Tuning a minibinder against a Paenibacillus cell division protein

The target is a cell division protein from Paenibacillus, possibly just one domain of it: MLGRNKKLRQIDTLIGQGTTIEGQIKCQSSLRIDGKFQGEIEATGNVVIGEHGIAESNIHAREVIIAGKVLGDVTTKGHLMIMSSGQLHGNYTGPSIIIHEGAVFNGESRIEKIEPLSMMQESESSTSHKNNKQAG

The starting design is a minibinder of 66 residues: EEEEEEEYYMRLRRPKGMTEETFERFKNAIPKNSIKDPRPQEYQLVDKKGKIYPVTAEYYPKKKKQ

In silico complex, binder last:
């Protein structure tokens, strides 16, 4: 039982070079792809696409590091880092992008919207229009 | 809000302290496709020496008609 000590920042799942997988990955920690993956990736930790990795996938993760090739949309809660050998062909949503010299990014990038305030604002639109007259 | 029509070009200006030669190597990493939500976004460029250059994207309206 690795990682029971919560000290486990490391990669918990590795897709090695020469491996091709199609489907959906849900990873509670971090994931590294050095082979080819097609489908959807959802990780609570970091996702690293190695220099030889190819992900034809939408990726949701805390942070994403692309040293290989990603075809699809990436959403992060922290940084997206595209290394000098990395390519992202697709859109990015998240707060920040770190681009290393030589990287390729072909797509749109958007900051994640700040929704918390909106949520708090139910505004009562509800309102009162009923004024709870129901009491009456 | 005209979500469907808001198209912009995005580009980054060369940061101070970065040579033109180095900045040219980022040209393929700056989104140049149309974007629909031109909110300010923080970019960091990292050169081969590991130096970090914070930059902010600039957005230019794209004409619907040519």
């Amino acid at each position: 039982m690795l990682g029971r000590n919560k000290k486990l920042r490391q990669i918990d799942t590795l897709i090695g070079q020469g491996t091709t997988i199609e489907g959906q990955i849900k990873c509670q920690s971090s994931l590294r792809i050095d082979g080819k993956f097609q489908g959807e990736i959802e990780a609570t930790g970091n996702v690293v696409i190695g220099e030889h990795g190819i992900a034809e996938s939408n990726i949701h993760a805390r942070e994403v590091i692309i040293a290989g090739k990603v075809l699809g949309d990436v959403t992060t809660k922290g940084h997206l880092m595209i290394m000098s050998s990395g390519q992202l062909h697709g859109n990015y949503t998240g707060p920040s992008i770190i681009i290393h010299e030589g990287a390729v990014f072909n797509g749109e990038s958007r900051i994640e919207k700040i929704e918390p305030l909106s949520m708090m604002q139910e505004s009562e639109s509800s309102t009162s229009h009923k004024n709870n007259k129901q009491a009456g | 809000e005209e979500e469907e029509e808001e198209e912009y070009y995005m580009r980054l200006r060369r940061p101070k302290g970065m040579t033109e030669e180095t900045f040219e190597r980022f040209k393929n990493a700056i989104p140049k496709n149309s974007i629909k939500d031109p909110r300010p976004q923080e970019y960091q460029l990292v050169d081969k020496k590991g130096k970090i250059y914070p930059v902010t994207a600039e957005y230019y309206p794209k004409k619907k008609k040519q």

The site comprises a target strand from Ser96 to His100, the loop from Glu101 to Ala103, and the mostly extended stretch from Val104 to Ile111. The binder's second strand lies alongside the target strand, with Glu42, Gln44 and Val46 pairing backbone to backbone. From the binder's first helix, Arg25 forms a salt bridge with target Glu101, and Phe26 rests on Ile99, His100 and Glu101. The binder loop after that helix meets target Ala103, Val104 and Phe105.

Nothing here is measured in a lab: structures and outcomes alike are computed. Each mutant is compared with the parent, meaning the best design so far. Every swap is in the binder.

Applied to the starting design, Ala29 to Ser is predicted to be neutral for binding. This loop alanine nestles against target Ile99, Ala103 and Val104, whereas serine hydrogen-bonds to the backbone of Ala103. A polar contact seems to make up for the lost nonpolar packing, and the parent stays.

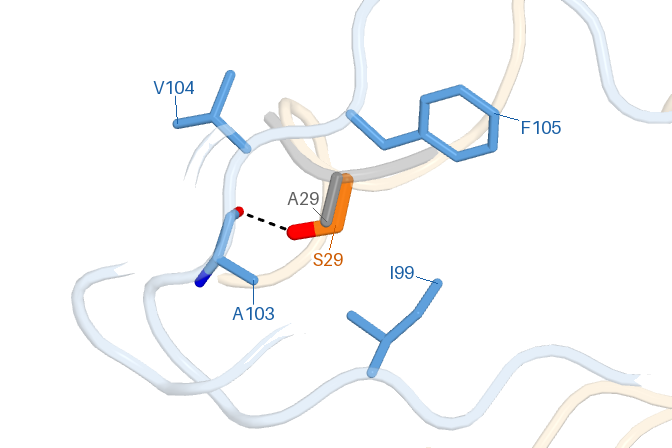
Ala29 to Ser beside target Ile99, Ala103, Val104 and Phe105, with the old side chain gray, the new one orange and target residues blue. Dashes in these pictures mark polar contacts in a single prediction; the text counts only contacts that most of the models share.

Ile35 to Asn, compared with the parent, produces about the same predicted binding. The loop isoleucine has no consistent contact with the target, and asparagine only grazes target Glu108. Binder Gln41 gains a hydrogen bond to the backbone of target Ile111, but the swap is not kept.

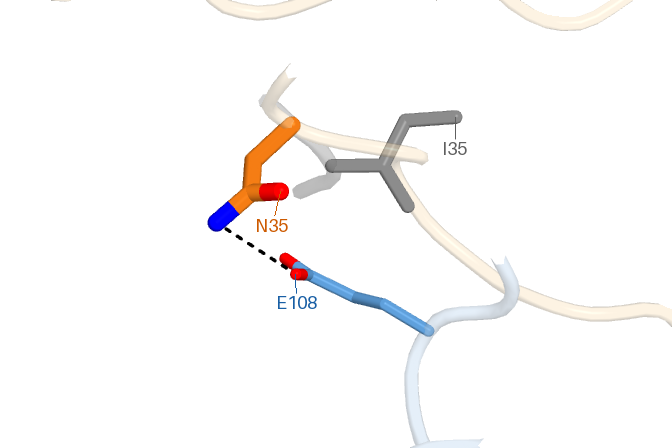
Ile35 to Asn near target Glu108.

Ser34 to Tyr probably leaves the binder holding the target about as tightly in the model. Both side chains merely brush target Glu108 from the loop. The large aromatic ring apparently finds no surface to cover, so serine remains.

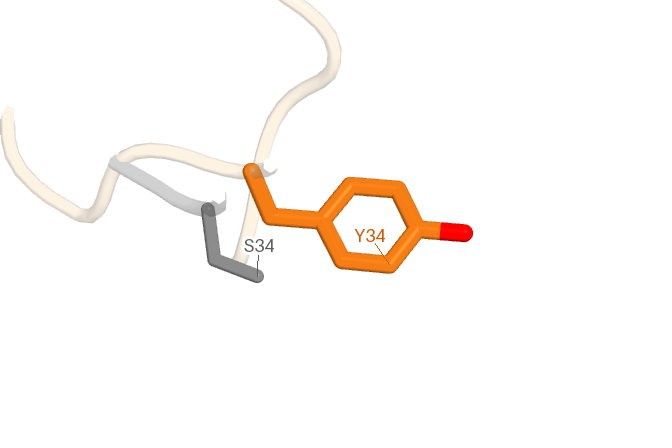
Ser34 to Tyr, with the old binder overlaid on the new pose and no target residue close enough to draw.

The predicted effect of Asp47 to Gly on binding is a reduction. Either residue makes only glancing contact with target Glu101, so the contacts do not explain the loss. Position 47 ends the binder's pairing strand, between Val46 and Lys48, whose backbones both bond to Glu101, and a flexible glycine may loosen that segment. The parent keeps Asp47.

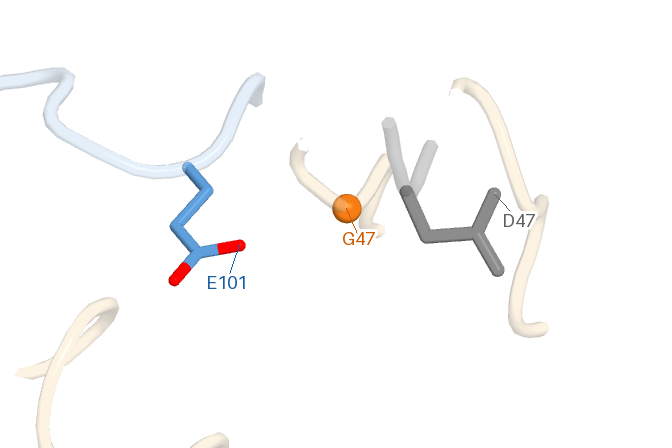
Asp47 to Gly near target Glu101.

For Lys36 to Glu, the model expects binding to hold. The swap reverses a charge in the loop, but neither side chain settles against the target, which may be why it matters little. A new backbone hydrogen bond between binder Lys32 and target Gly107 brings no clear benefit, and the parent is unchanged.

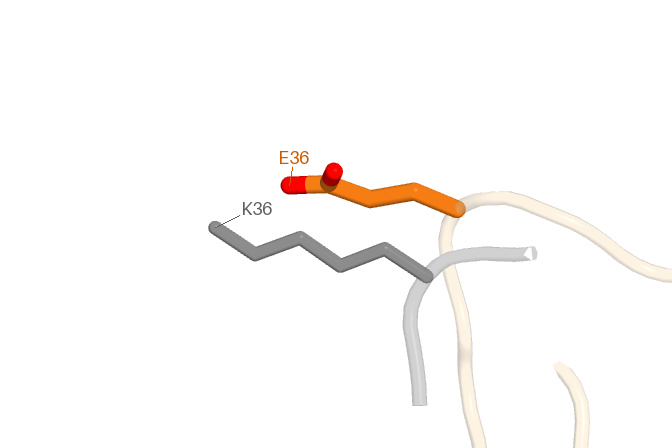
Lys36 to Glu, with no target residue close enough to draw.

Applied together, Ala29 to Glu, Asp37 to Ser and Pro40 to Arg are predicted to be detrimental to binding. The model cannot place this mutant on the target with confidence, so its contacts are unknown. In the parent, Ala29 fits against target Ile99, Ala103 and Val104, while Asp37 and Pro40 just skim Lys113 and Ile111, respectively. A long, charged glutamate could be awkward in alanine's place, but the blame cannot be assigned to one swap. All three are dropped.

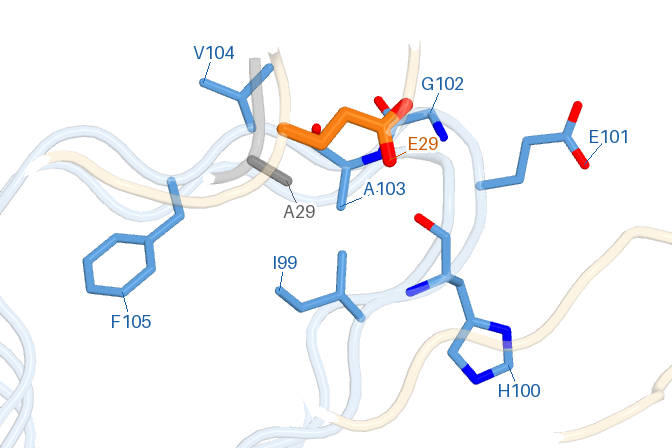
Ala29 to Glu beside target Ile99 through Phe105, with the mutant overlaid on the parent's pose.

Leu45 to Met produces predicted binding roughly equivalent to the parent's. From the pairing strand, leucine sits against target Ile99, and the more flexible methionine hardly reaches it. Meanwhile, binder Lys32 gains a backbone bond with target Gly107, and binder Gln41 settles on target Pro95. These changes may offset one another, and leucine stays.

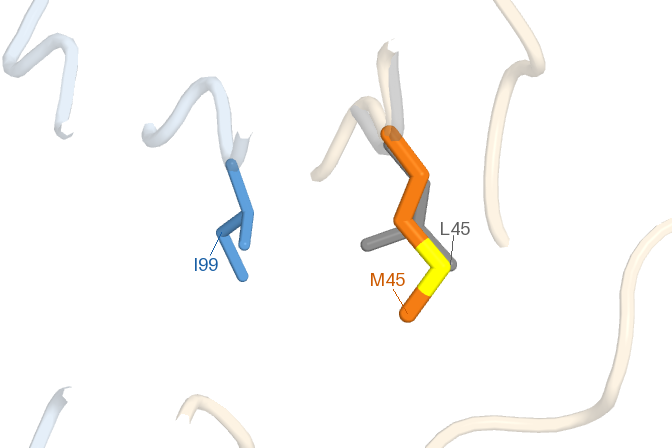
Leu45 to Met beside target Ile99.

The combination of Arg25 to His, Ala29 to Arg and Lys48 to Arg probably leaves the modelled binder holding the target less tightly. No reliable bound arrangement emerges. In the parent, Arg25 and Lys48 both lie against target Glu101, and histidine, shorter and mostly uncharged, would be a poor substitute in Arg25's salt bridge. Arginine may also crowd the space Ala29 occupies by target Ala103 and Val104. These possibilities cannot be separated, and the mutant is discarded.

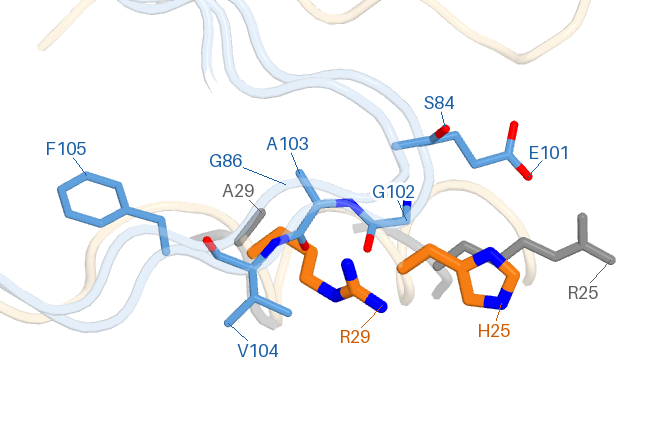
Ala29 to Arg and Arg25 to His near target Ser84, Gly86 and Glu101 through Phe105, with the mutant overlaid on the parent's pose.

Judged against the parent, the predicted effect of Pro40 to Ala is neutral. Both residues make only slight contact with target Ile111, just before the binder's pairing strand begins. Proline's rigid ring seems dispensable here, though removing it gains nothing, so it stays.

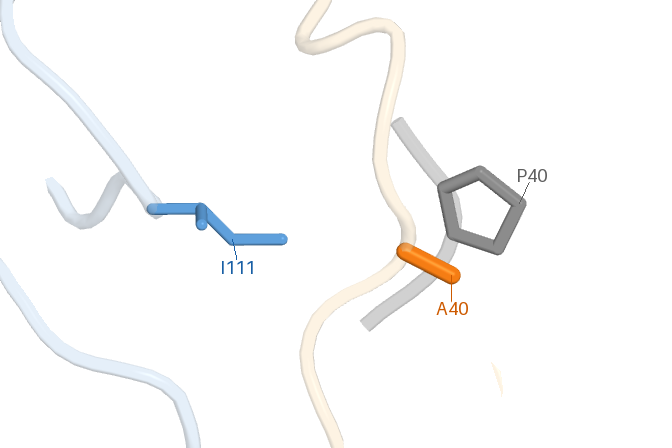
Pro40 to Ala near target Ile111, with the old binder overlaid on the new pose.

For Ser34 to Asn, the model expects binding to rise. Where serine only brushes target Glu108, asparagine hydrogen-bonds to the backbone of target Ser109. Its amide may offer a reach and geometry that neither serine nor tyrosine supplies.

Other contacts shift too. Binder Lys36 bonds through its backbone to target Glu108, Gln41 bonds to the backbone of target Ile111, and Glu42 forms a salt bridge with target Lys113. In exchange, binder Asn28 loses its backbone bond with target Phe105, and Ala29 lifts off target Ala103. This mutant becomes the parent.

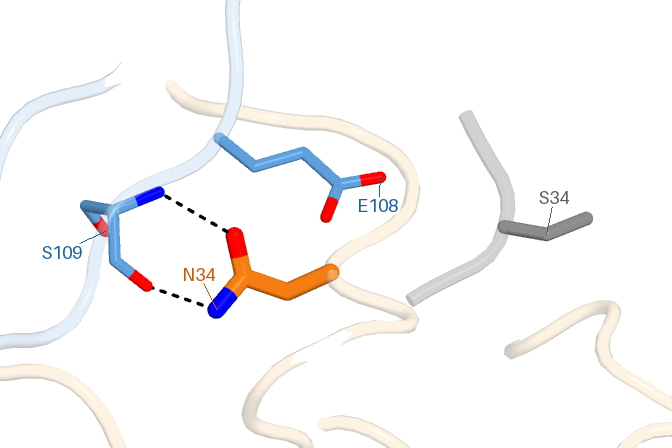
Ser34 to Asn beside target Glu108 and Ser109, with the old binder overlaid on the new pose.

Applied to this new parent, Asp37 to His is predicted to be detrimental to binding. The loop aspartate now lies against target Arg110. Histidine hydrogen-bonds to that arginine, and binder Asn28 and Ala29 recover their contacts with target Phe105 and Ala103, so the contacts alone do not account for the decline. Losing a negative charge beside a positive side chain is a plausible cause. Asp37 is retained.

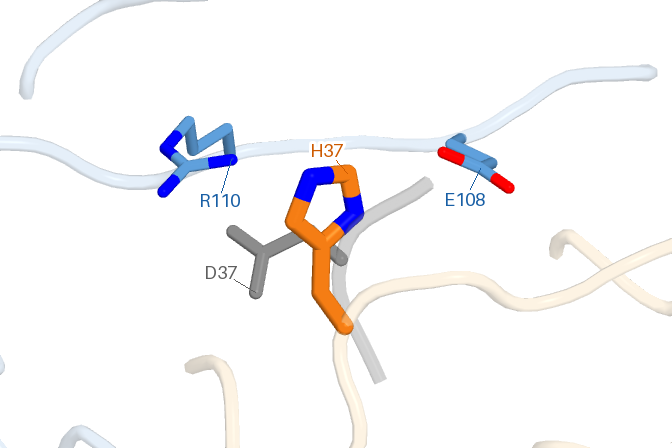
Asp37 to His near target Glu108 and Arg110, with the old binder overlaid on the new pose.

Glu5 to Leu, Thr22 to Ser and Lys36 to Ser together produce tighter predicted binding than the parent's. Position 5 has no lasting target contact with either residue. In the helix, Thr22 leans on target Glu101, whereas serine hydrogen-bonds to it. Ser36 keeps the backbone bond that lysine makes to target Glu108 and adds one from its side chain.

Binder Asn28 also regains its backbone bond with target Phe105, while Ala29 comes to rest on target Val104 and Asn34 on Glu108. Small hydroxyl groups are natural partners for glutamates, which may explain the gain, but no swap can be credited alone. All three pass into the new parent.

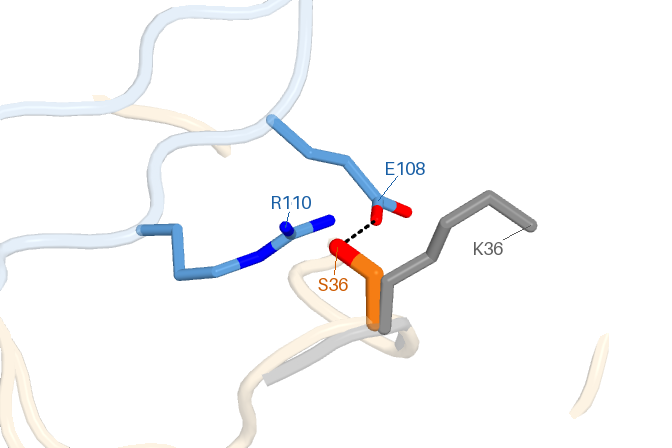
Lys36 to Ser near target Glu108 and Arg110.

Glu42 to Pro probably leaves the binder holding the target far less tightly, according to the model. Glutamate lies along target Lys113 and forms a salt bridge with it, while proline instead presses against target Ile111. Besides removing the charge, proline lacks a backbone NH and fits poorly in a strand, so it may also disturb the pairing. The swap is rejected.

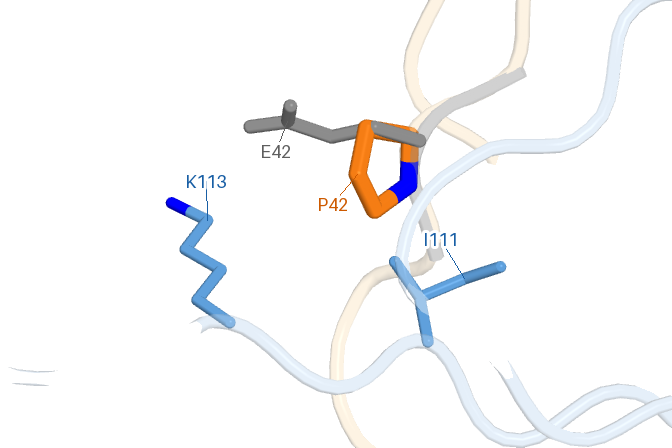
Glu42 to Pro near target Ile111 and Lys113.

The predicted effect of Asp37 to His, now judged against the parent carrying Leu5, Ser22 and Ser36, is a large reduction. Aspartate still rests on target Arg110, but this time histidine finds no stable partner on the target. Histidine thus fares badly with or without a bond to Arg110, consistent with a preference for the small, acidic residue. Asp37 stays.

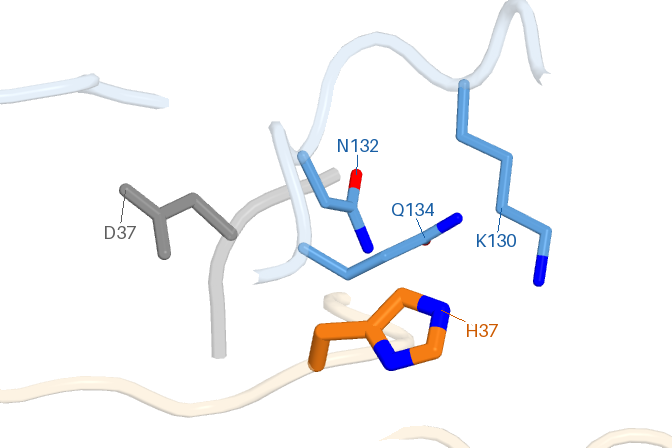
Asp37 to His with target Lys130, Asn132 and Gln134, and the old binder overlaid on the new pose.

For Gln44 to Ile, the model expects binding to rise. The contacts are the same before and after: this strand residue pairs its backbone with target Ile97 and Ile99 and lays its side chain on Ile98. The gain presumably comes from a better chemical match, since isoleucine offers Ile98 a wholly nonpolar surface and its branched shape favors a strand. This mutant becomes the parent.

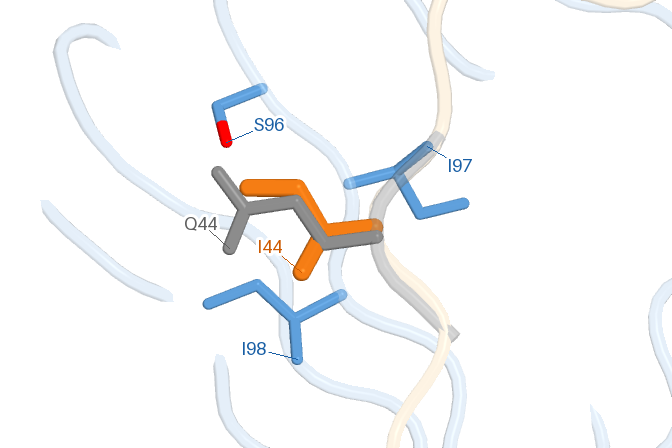
Gln44 to Ile beside target Ser96, Ile97 and Ile98.

Applied together, Phe26 to Leu, Ala29 to Ser and Asp37 to His are predicted to be strongly detrimental to binding. Phenylalanine spans target Ile99, His100 and Glu101, but the smaller leucine reaches only Glu101. Ser29 trades packing on target Ala103 and Val104 for hydrogen bonds to the backbones of Ala103 and Phe105. His37 lies against target Arg110 and hydrogen-bonds to it.

Binder Ile30 and Pro31 gain contact with target Ile99 and Gly107, respectively. However, binder Arg25 and Asn28 lose their backbone bonds with target Gly102 and Phe105, and Leu45 leaves target Ile99. On earlier parents, Ser29 alone is neutral and His37 alone is harmful, so histidine is a likely contributor and the cost of losing Phe26 remains unknown. The parent stands.

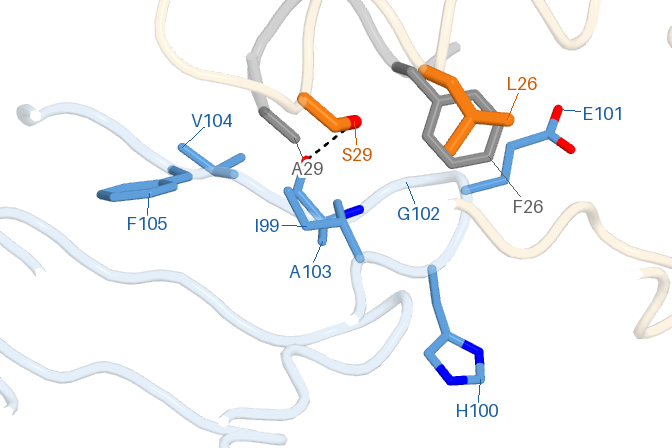
Ala29 to Ser and Phe26 to Leu beside target Ile99 through Phe105.

The best design carries Glu5 to Leu, Thr22 to Ser, Ser34 to Asn, Lys36 to Ser and Gln44 to Ile. It is predicted to bind far better than the starting design, and its interface is modelled with confidence.

Its sequence is: EEEELEEYYMRLRRPKGMTEESFERFKNAIPKNNISDPRPQEYILVDKKGKIYPVTAEYYPKKKKQ

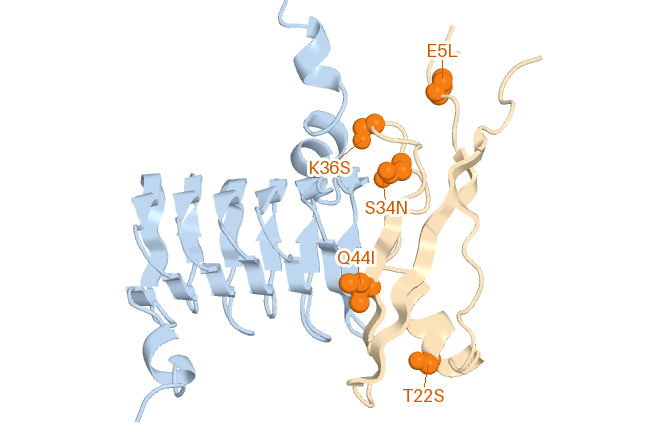
The whole final complex, with the target pale blue, the binder pale orange and side chains that differ from the start as orange spheres.

Against this target, the predictions favor a binder strand that pairs with the backbone from Ile97 to Glu101 and covers the target's isoleucines with hydrophobic side chains. Binder Ile44 suits target Ile98 better than glutamine does, while Tyr43, Leu45 and Phe26 gather around target Ile99. Methionine is tolerated at binder position 45. Near target Ala103 and Val104, a small residue such as alanine or serine fits binder position 29.

Around this core, the favored design supplies polar partners. Binder Arg25, Ser22 and Lys48 engage target Glu101, and Ser36 bonds to target Glu108, although neither serine's benefit is isolated. Binder Asn34 and Gln41 reach the backbones of target Ser109 and Ile111, and the acidic Asp37 and Glu42 face target Arg110 and Lys113.

The predictions argue against proline at binder position 42, glycine at 47 and histidine at 37. Long, charged residues at 29 are also suspect, though they appear only alongside other swaps.